# Mutations in a nanobody designed against a YgaB family protein

Target, the YgaB family protein of Bacillus alveayuensis: MQSRFDQLVREQLATMEKLLFIQGEMERCQQLQTLLQDDEMIQEVESQISEMRQQLHNIQKTFERQTEEVIKTYQLEHI

Starting nanobody, numbered sequentially along the chain: QVQLQESGGGLVQAGGSLRLSCAASGTFSLLIRAGWYRQAPGKEREFVAAIWGSGRIKYADSVKGRFTISRDNAKNTVYLQMNSLKPEDTAVYYCAVSVLGPRPVELYEYWGQGTQVTVSS

The two are predicted to dock like this:
Amino acid sequence: MQSRFDQLVREQLATMEKLLFIQGEMERCQQLQTLLQDDEMIQEVESQISEMRQQLHNIQKTFERQTEEVIKTYQLEHI
Amino acid sequence: QVQLQESGGGLVQAGGSLRLSCAASGTFSLLIRAGWYRQAPGKEREFVAAIWGSGRIKYADSVKGRFTISRDNAKNTVYLQMNSLKPEDTAVYYCAVSVLGPRPVELYEYWGQGTQVTVSS
Repeated sequence: MQSRFDQLVREQLATMEKLLFIQGEMERCQQLQTLLQDDEMIQEVESQISEMRQQLHNIQKTFERQTEEVIKTYQLEHI
Repeated sequence: QVQLQESGGGLVQAGGSLRLSCAASGTFSLLIRAGWYRQAPGKEREFVAAIWGSGRIKYADSVKGRFTISRDNAKNTVYLQMNSLKPEDTAVYYCAVSVLGPRPVELYEYWGQGTQVTVSS
């Protein structure tokens, strides 16, 4: 059985993995965009970058909240 | 490397329906565009329909209102629902995709082997 702290840390780690994955994919799309000359392909990649930027923002907010809960729970469990 | 497998072709009476599937396997980072093309005997390959990673869809004028393209991201599969089929729809149908490769950062295009669709009068 996992403690509340261990559970929160696992959730935080899962969020970090998703954040790093989205950030990496967004950066690779930005690189691809510099190699494209076709306007339709450029527009498509811009749309996907925009979607990933929105996802990244939301994930960063979640990570910040989880970090606060991890710290608070650790302090309560290790007085 | 990506491989495409089309299925769902066959013989059908005019006015009938078929559903084509294109399953992608292999390693790629991101789908940019997937589409269907067709080639009748003695003719050049022509565009039928495309769906973009963002969800944008385009159809050839000759199939608008009769064909519907869709995809299932979980299965890496693209579908072409063909309704109200006509003898002039008879062709080999090819699936094609453009993807962001894993490394290096490049755009790659892959084609399936094709599936025969025959519409009888």

All structures, and all gains, losses and neutral effects described here, were computed rather than measured.

## 1. I32H

Compared with the template (the best design so far, here the starting one), I32H was computed to be negative for binding. Binder I32, in CDR1, had lain at the edge of contact with target M41, E44, V45 and Q48. The mutant could not be placed reliably on the target, perhaps because a polar imidazole suited the greasy M41 and V45 less well than isoleucine did.

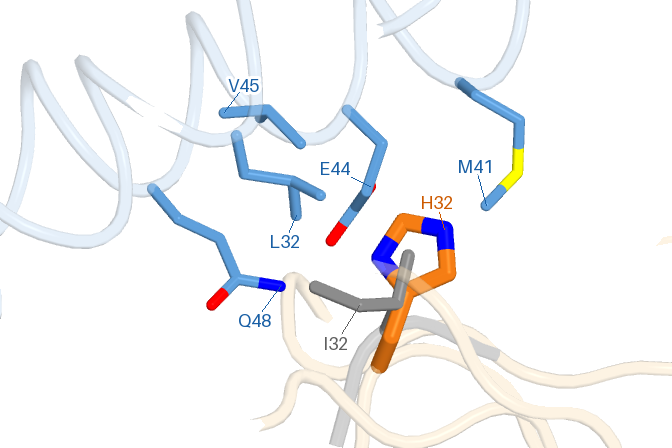
I32H laid onto the template's pose near target M41, E44, V45 and Q48, with the old side chain gray, the new one orange and target residues blue. Here and below, any dashes link polar atoms that lie close in one sampled model; a bond that most other predictions lack is treated as absent in the text.

## 2. G53L, G101F, P102I, L107F

The changes G53L, G101F, P102I and L107F loosened the binder's predicted hold on the target. In the template, the backbone of CDR2 residue G53 hydrogen-bonded to target E44, the backbones of CDR3 residues G101 and P102 bonded to target R28, and binder L107 rested against target M41. The mutant's pose was uncertain. Larger side chains may have disturbed the loops, but no single mutation could be blamed.

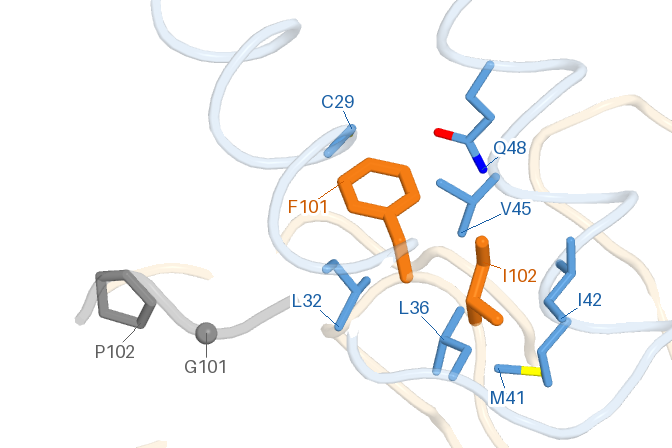
G101F and P102I laid onto the template's pose, with target residues including C29, L32, L36 and M41.

## 3. S29K, W52E

S29K with W52E presumably made the binder inferior to the template. S29 in CDR1 had hydrogen-bonded to target E25 and R28, while W52 in CDR2 had covered target E40, M41 and E44. No dependable complex emerged. Each mutation brought a charge toward like charges, lysine toward R28 and glutamate toward E40 and E44, so repulsion at either site was plausible.

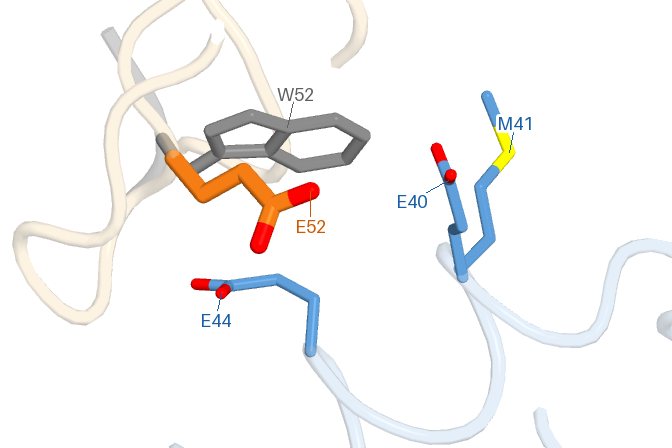
W52E beside target E40, M41 and E44.

## 4. L31N

L31N appeared inconsequential for predicted binding and was not kept. This CDR1 residue hydrogen-bonded to target Q48 through its backbone, and asparagine preserved that bond. The side chain probably contributed little, which would explain why a polar group could replace a hydrophobic one.

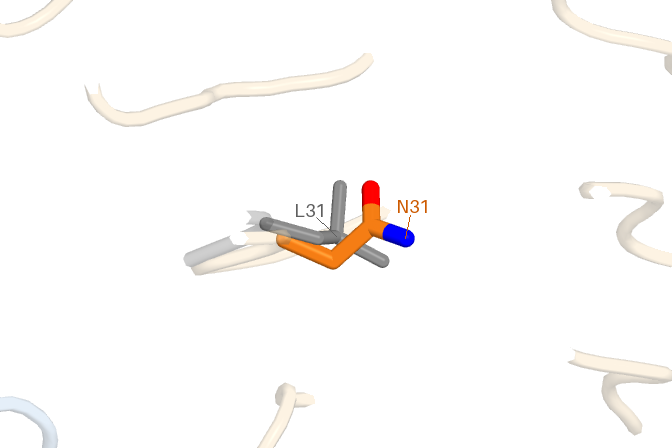
L31N, with no target residue close enough to be drawn.

## 5. L30D

L30D was computed to be negative for binding relative to the template. The CDR1 leucine had leaned against target Q48 and M52, whereas the aspartate mutant had no well-defined position on the target. A short, charged side chain is costly to bury and probably could not replace the nonpolar contact with methionine.

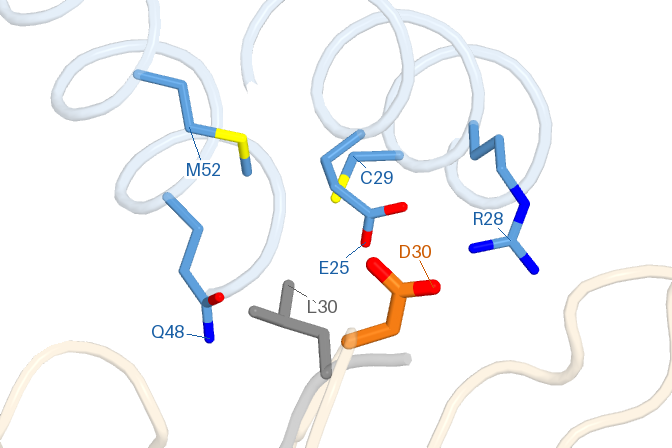
L30D laid onto the template's pose near target E25, R28, C29, Q48 and M52.

## 6. S54T, R56S

With the CDR2 changes S54T and R56S, the modelled hold on the target was looser. Binder S54 had hydrogen-bonded to target E44 through backbone and side chain, and binder R56 had just brushed target E40 and E44. The mutant's placement was unreliable. Threonine retains a hydroxyl, so losing a positive charge near the glutamates seemed the likelier cause, although neither mutation was tested alone.

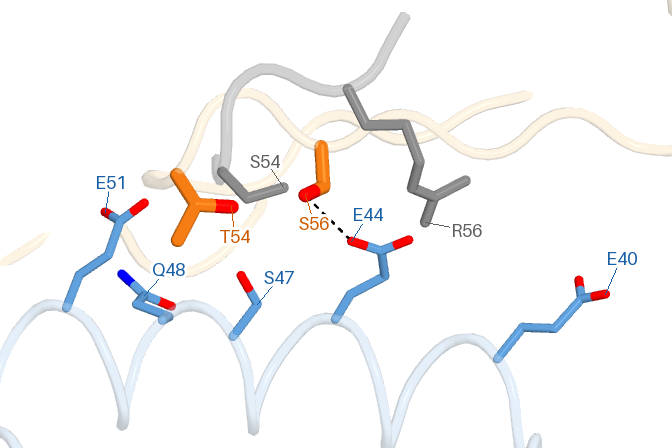
S54T and R56S with target E40, E44, S47, Q48 and E51.

## 7. L30A, P102Y

L30A with P102Y was expected to leave the binder inferior to the template. Alanine removed most of the side chain that had met target Q48 and M52, and tyrosine replaced the CDR3 proline whose backbone had bonded to target R28. No clear binding mode remained. Lost nonpolar contact, a less constrained loop or both may have been responsible.

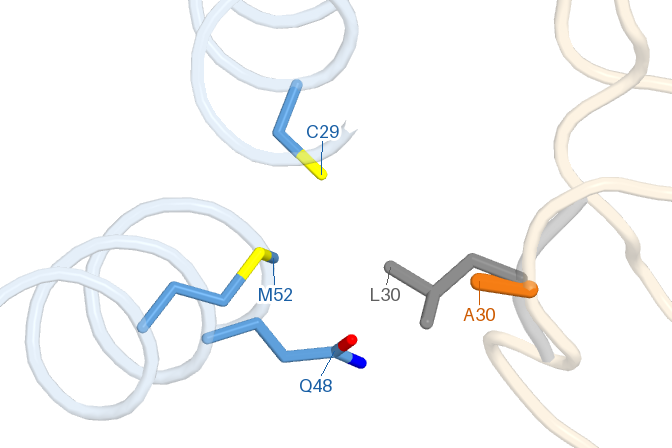
L30A laid onto the template's pose near target C29, Q48 and M52.

## 8. G101P

G101P appeared beneficial to predicted binding, and this mutant became the template. Proline kept the backbone hydrogen bond from this CDR3 position to target R28, and the backbones of binder R103 and P104 now bonded to R28 as well. Contact with target L32 passed from binder L100 to L107. Because proline restricts a backbone that glycine leaves flexible, it may have held the loop with its carbonyls facing the arginine.

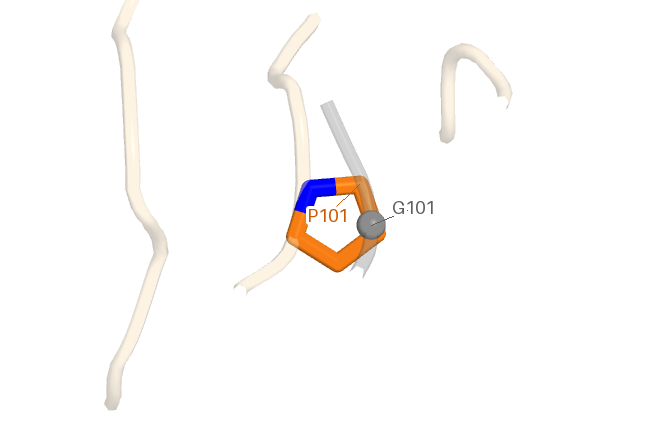
G101P, with no target residue near enough to be shown.

## 9. G53R

Against the new template, G53R was computed to be strongly negative for binding. The CDR2 glycine had made a backbone hydrogen bond to target E44, and the arginine mutant could not be positioned with any certainty. The contacts did not explain so large a loss, since a positive charge might have been expected to suit a neighboring glutamate.

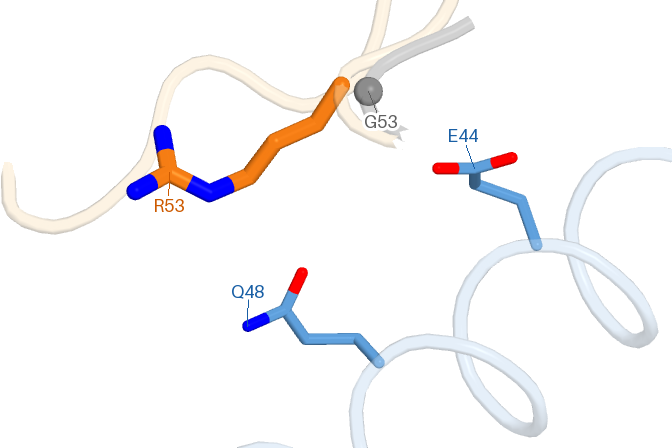
G53R beside target E44 and Q48.

## 10. L30R, G53R

Changing L30R and G53R together gave a looser predicted hold. The template's contacts from binder L30 to target Q48 and M52, and from the G53 backbone to target E44, gave way to an unresolved pose. G53R alone had already been unfavorable on this template, so the result said little about arginine at position 30.

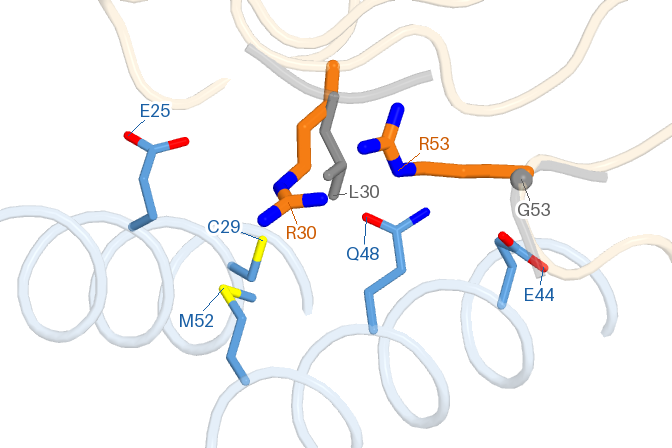
L30R and G53R with target E25, C29, E44, Q48 and M52.

## 11. S54Y, E106V

S54Y with E106V presumably made the binder far inferior to the template. Binder S54 had hydrogen-bonded to target E44, while E106 in CDR3 had only grazed target L32. The mutant yielded no trustworthy complex. Tyrosine carries its hydroxyl much farther from the backbone than serine does and may have been unable to serve E44, though an effect of E106V could not be excluded.

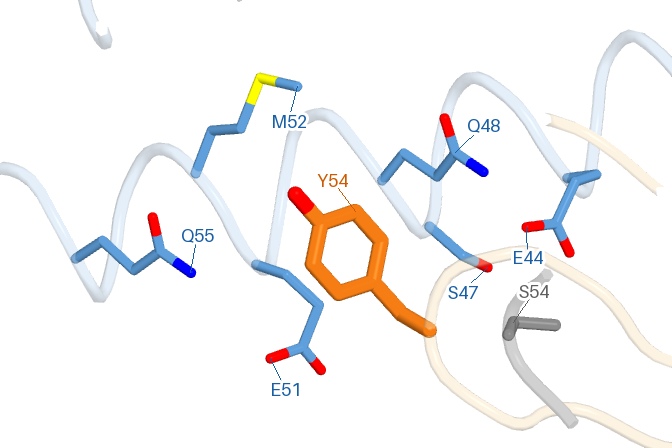
S54Y with target residues including E44, S47, Q48 and E51.

## 12. W52R, G53R, R56Y, P102D

The combination of W52R, G53R, R56Y and P102D appeared highly detrimental to predicted binding. In this template, binder R56 formed a salt bridge with target E44, bonded to the backbone of target E40 and lay against target Q43. Binder W52 covered E40 and E44, and the G53 and P102 backbones bonded to target E44 and R28, respectively. The mutant's pose was indeterminate. Losing the salt bridge may have contributed, but G53R alone had already caused a large decline.

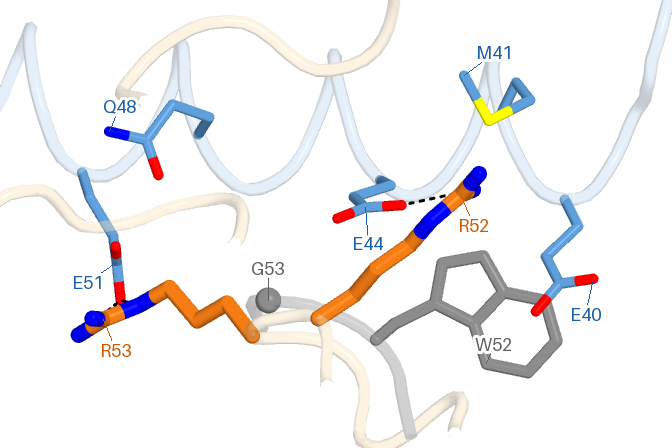
W52R and G53R with target E40, M41, E44, Q48 and E51.

## 13. V105I, L107N

V105I with L107N, both in CDR3, was computed to be positive for binding and was carried forward. Isoleucine met the same target residues as valine: R28, Q31 and L32. Binder L107 had touched target L32, L36 and M41, but asparagine made no persistent contact.

Elsewhere, binder I32 settled against target M41 and V45, and binder S29 gained a hydrogen bond to target R28. Binder L30 lost its contact with target M52, and the bonds from binder L31 to target Q48 and from binder R56 to the target E40 backbone disappeared. The gain may therefore have come from a small shift of the whole interface, and neither mutation could be credited alone.

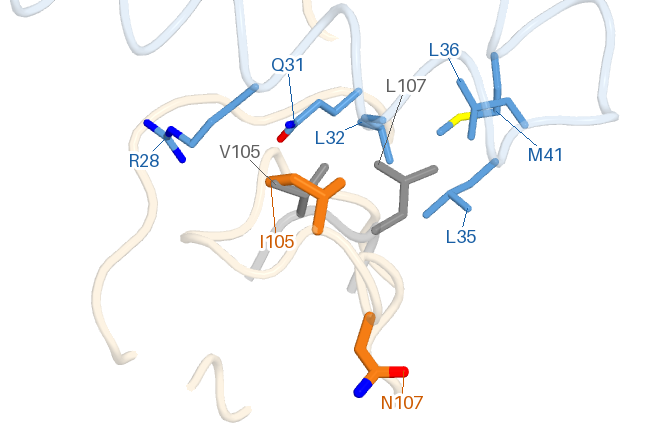
V105I and L107N with target R28, Q31, L32, L35, L36 and M41.

## 14. G53R, Y108W

The changes G53R and Y108W tightened the predicted hold, making this mutant the template. Binder R53 kept the backbone bond to target E44, while its side chain lay along target Q48 and hydrogen-bonded to it. In CDR3, Y108 had contacted target L32, L36 and M41, whereas the broader tryptophan covered L32, L35 and L36, a leucine patch suited to a large nonpolar ring. Contacts from binder L30 to target Q48 and from binder W52 to target M41 were lost.

G53R had been strongly unfavorable alone on the earlier template. Its effect thus seemed to depend on Y108W, on the mutations retained from mutant 13, or on both.

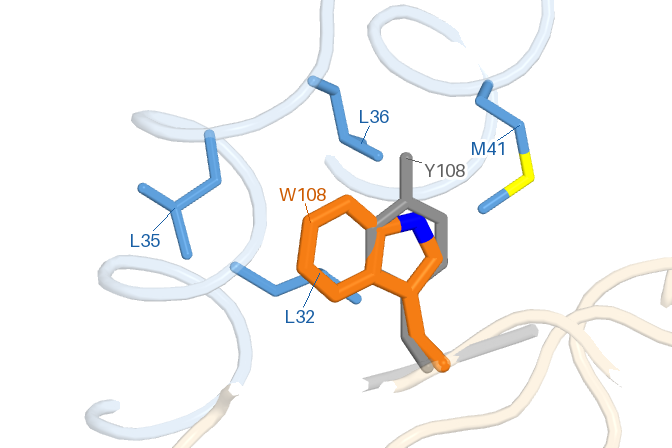
Y108W beside target L32, L35, L36 and M41.

## 15. R53K, S54E, K58Y, L100V

Together, R53K, S54E, K58Y and L100V presumably made the binder far inferior to the template. Binder R53 had engaged target E44 and Q48, S54 had bonded to E44, and K58 in CDR2 had formed a salt bridge with target E40. Binder L100 had nestled against target R28, C29 and L32. No reliable pose was found. Adding a carboxylate beside E44 while removing the charge paired with E40 probably opposed this acidic surface, although the changes at 53 and 100 may also have mattered.

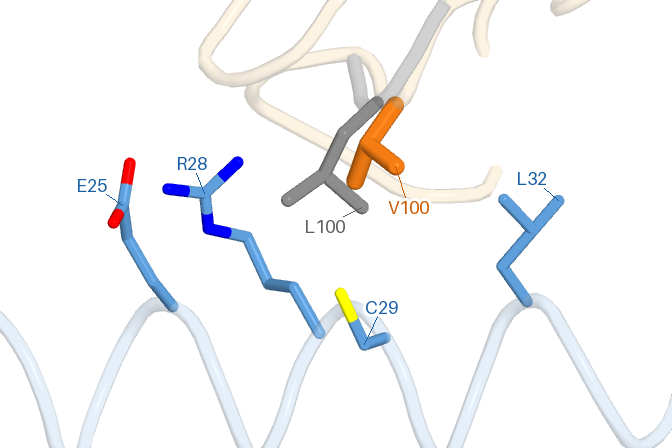
L100V laid onto the template's pose near target E25, R28, C29 and L32.

## 16. L30F, W52M, S54T, I105V

The set L30F, W52M, S54T and I105V appeared beneficial to predicted binding and was retained. Binder L30 had by now been only marginally in contact with the target, and the larger phenylalanine restored packing against target Q48 and M52. Methionine at binder position 52 lay against target E40 and E44, as tryptophan had. Binder T54 lost the backbone bond to E44 but kept the side-chain bond and added close packing there. Binder V105 still met target R28, Q31 and L32, though it no longer reached L35.

Salt bridges also formed from binder R33 to target E40 and from binder R56 to target E44. Better nonpolar contact and charge pairing could each have helped, but no mutation was isolated.

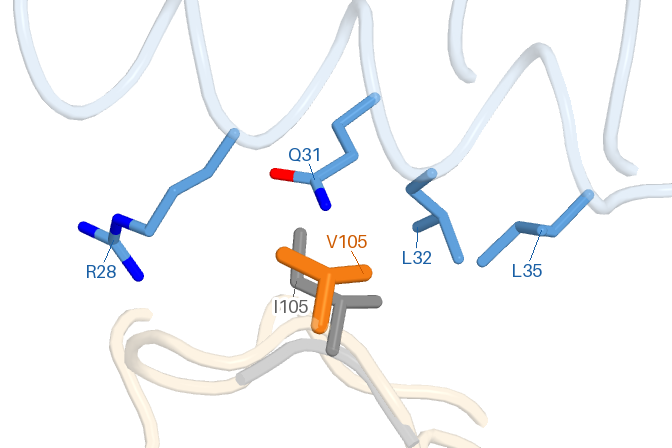
I105V beside target R28, Q31, L32 and L35.

## Final design and favored features

Mutant 16 was the best design overall: QVQLQESGGGLVQAGGSLRLSCAASGTFSFLIRAGWYRQAPGKEREFVAAIMRTGRIKYADSVKGRFTISRDNAKNTVYLQMNSLKPEDTAVYYCAVSVLPPRPVENWEYWGQGTQVTVSS

It differed from the start by L30F, W52M, G53R, S54T, G101P, L107N and Y108W. It was predicted to bind far better, with moderate confidence in the modelled interface.

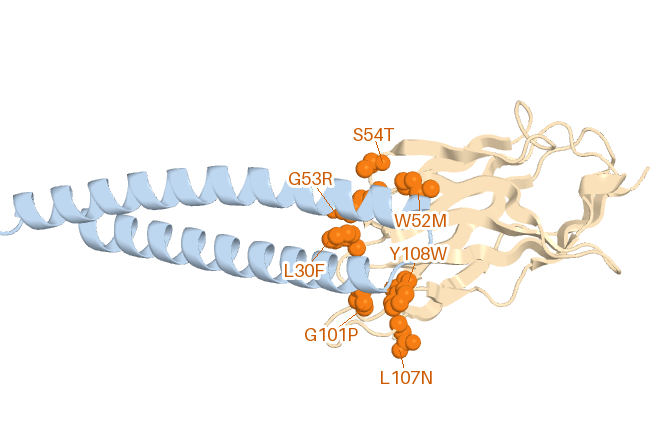
The final complex, with the target pale blue, the binder pale orange and side chains that differ from the start shown as orange spheres.

The predictions favored positive charges and hydrogen-bond donors facing the target's acidic residues. Binder R33 paired with target D38 and E40, K58 with E40, and R56 with E44, which also accepted a bond from the small hydroxyl side chain at 54. Binder R53 engaged target Q48, but was favored only in the later setting. Target R28 was met by the CDR3 backbone, with proline preferred to glycine at 101, and by binder S29, which also bonded to target E25. Binder R103 paired with target E27, though it lay near the like charge of R28.

Nonpolar side chains carried the rest of the interface: binder F30 against target Q48 and M52, I32 against M41 and V45, M52 against E40 and E44, L100 and V105 around R28, and W108 over L32, L35 and L36. Asparagine was tolerated at binder positions 31 and 107.

The predictions disfavored histidine at binder position 32 and aspartate at 30. Less certainly, because these mutations came only in combinations, they argued against acidic residues at 52 or 54, a bulky ring at 54, removing the positive charge at 56 or 58, and replacing P102.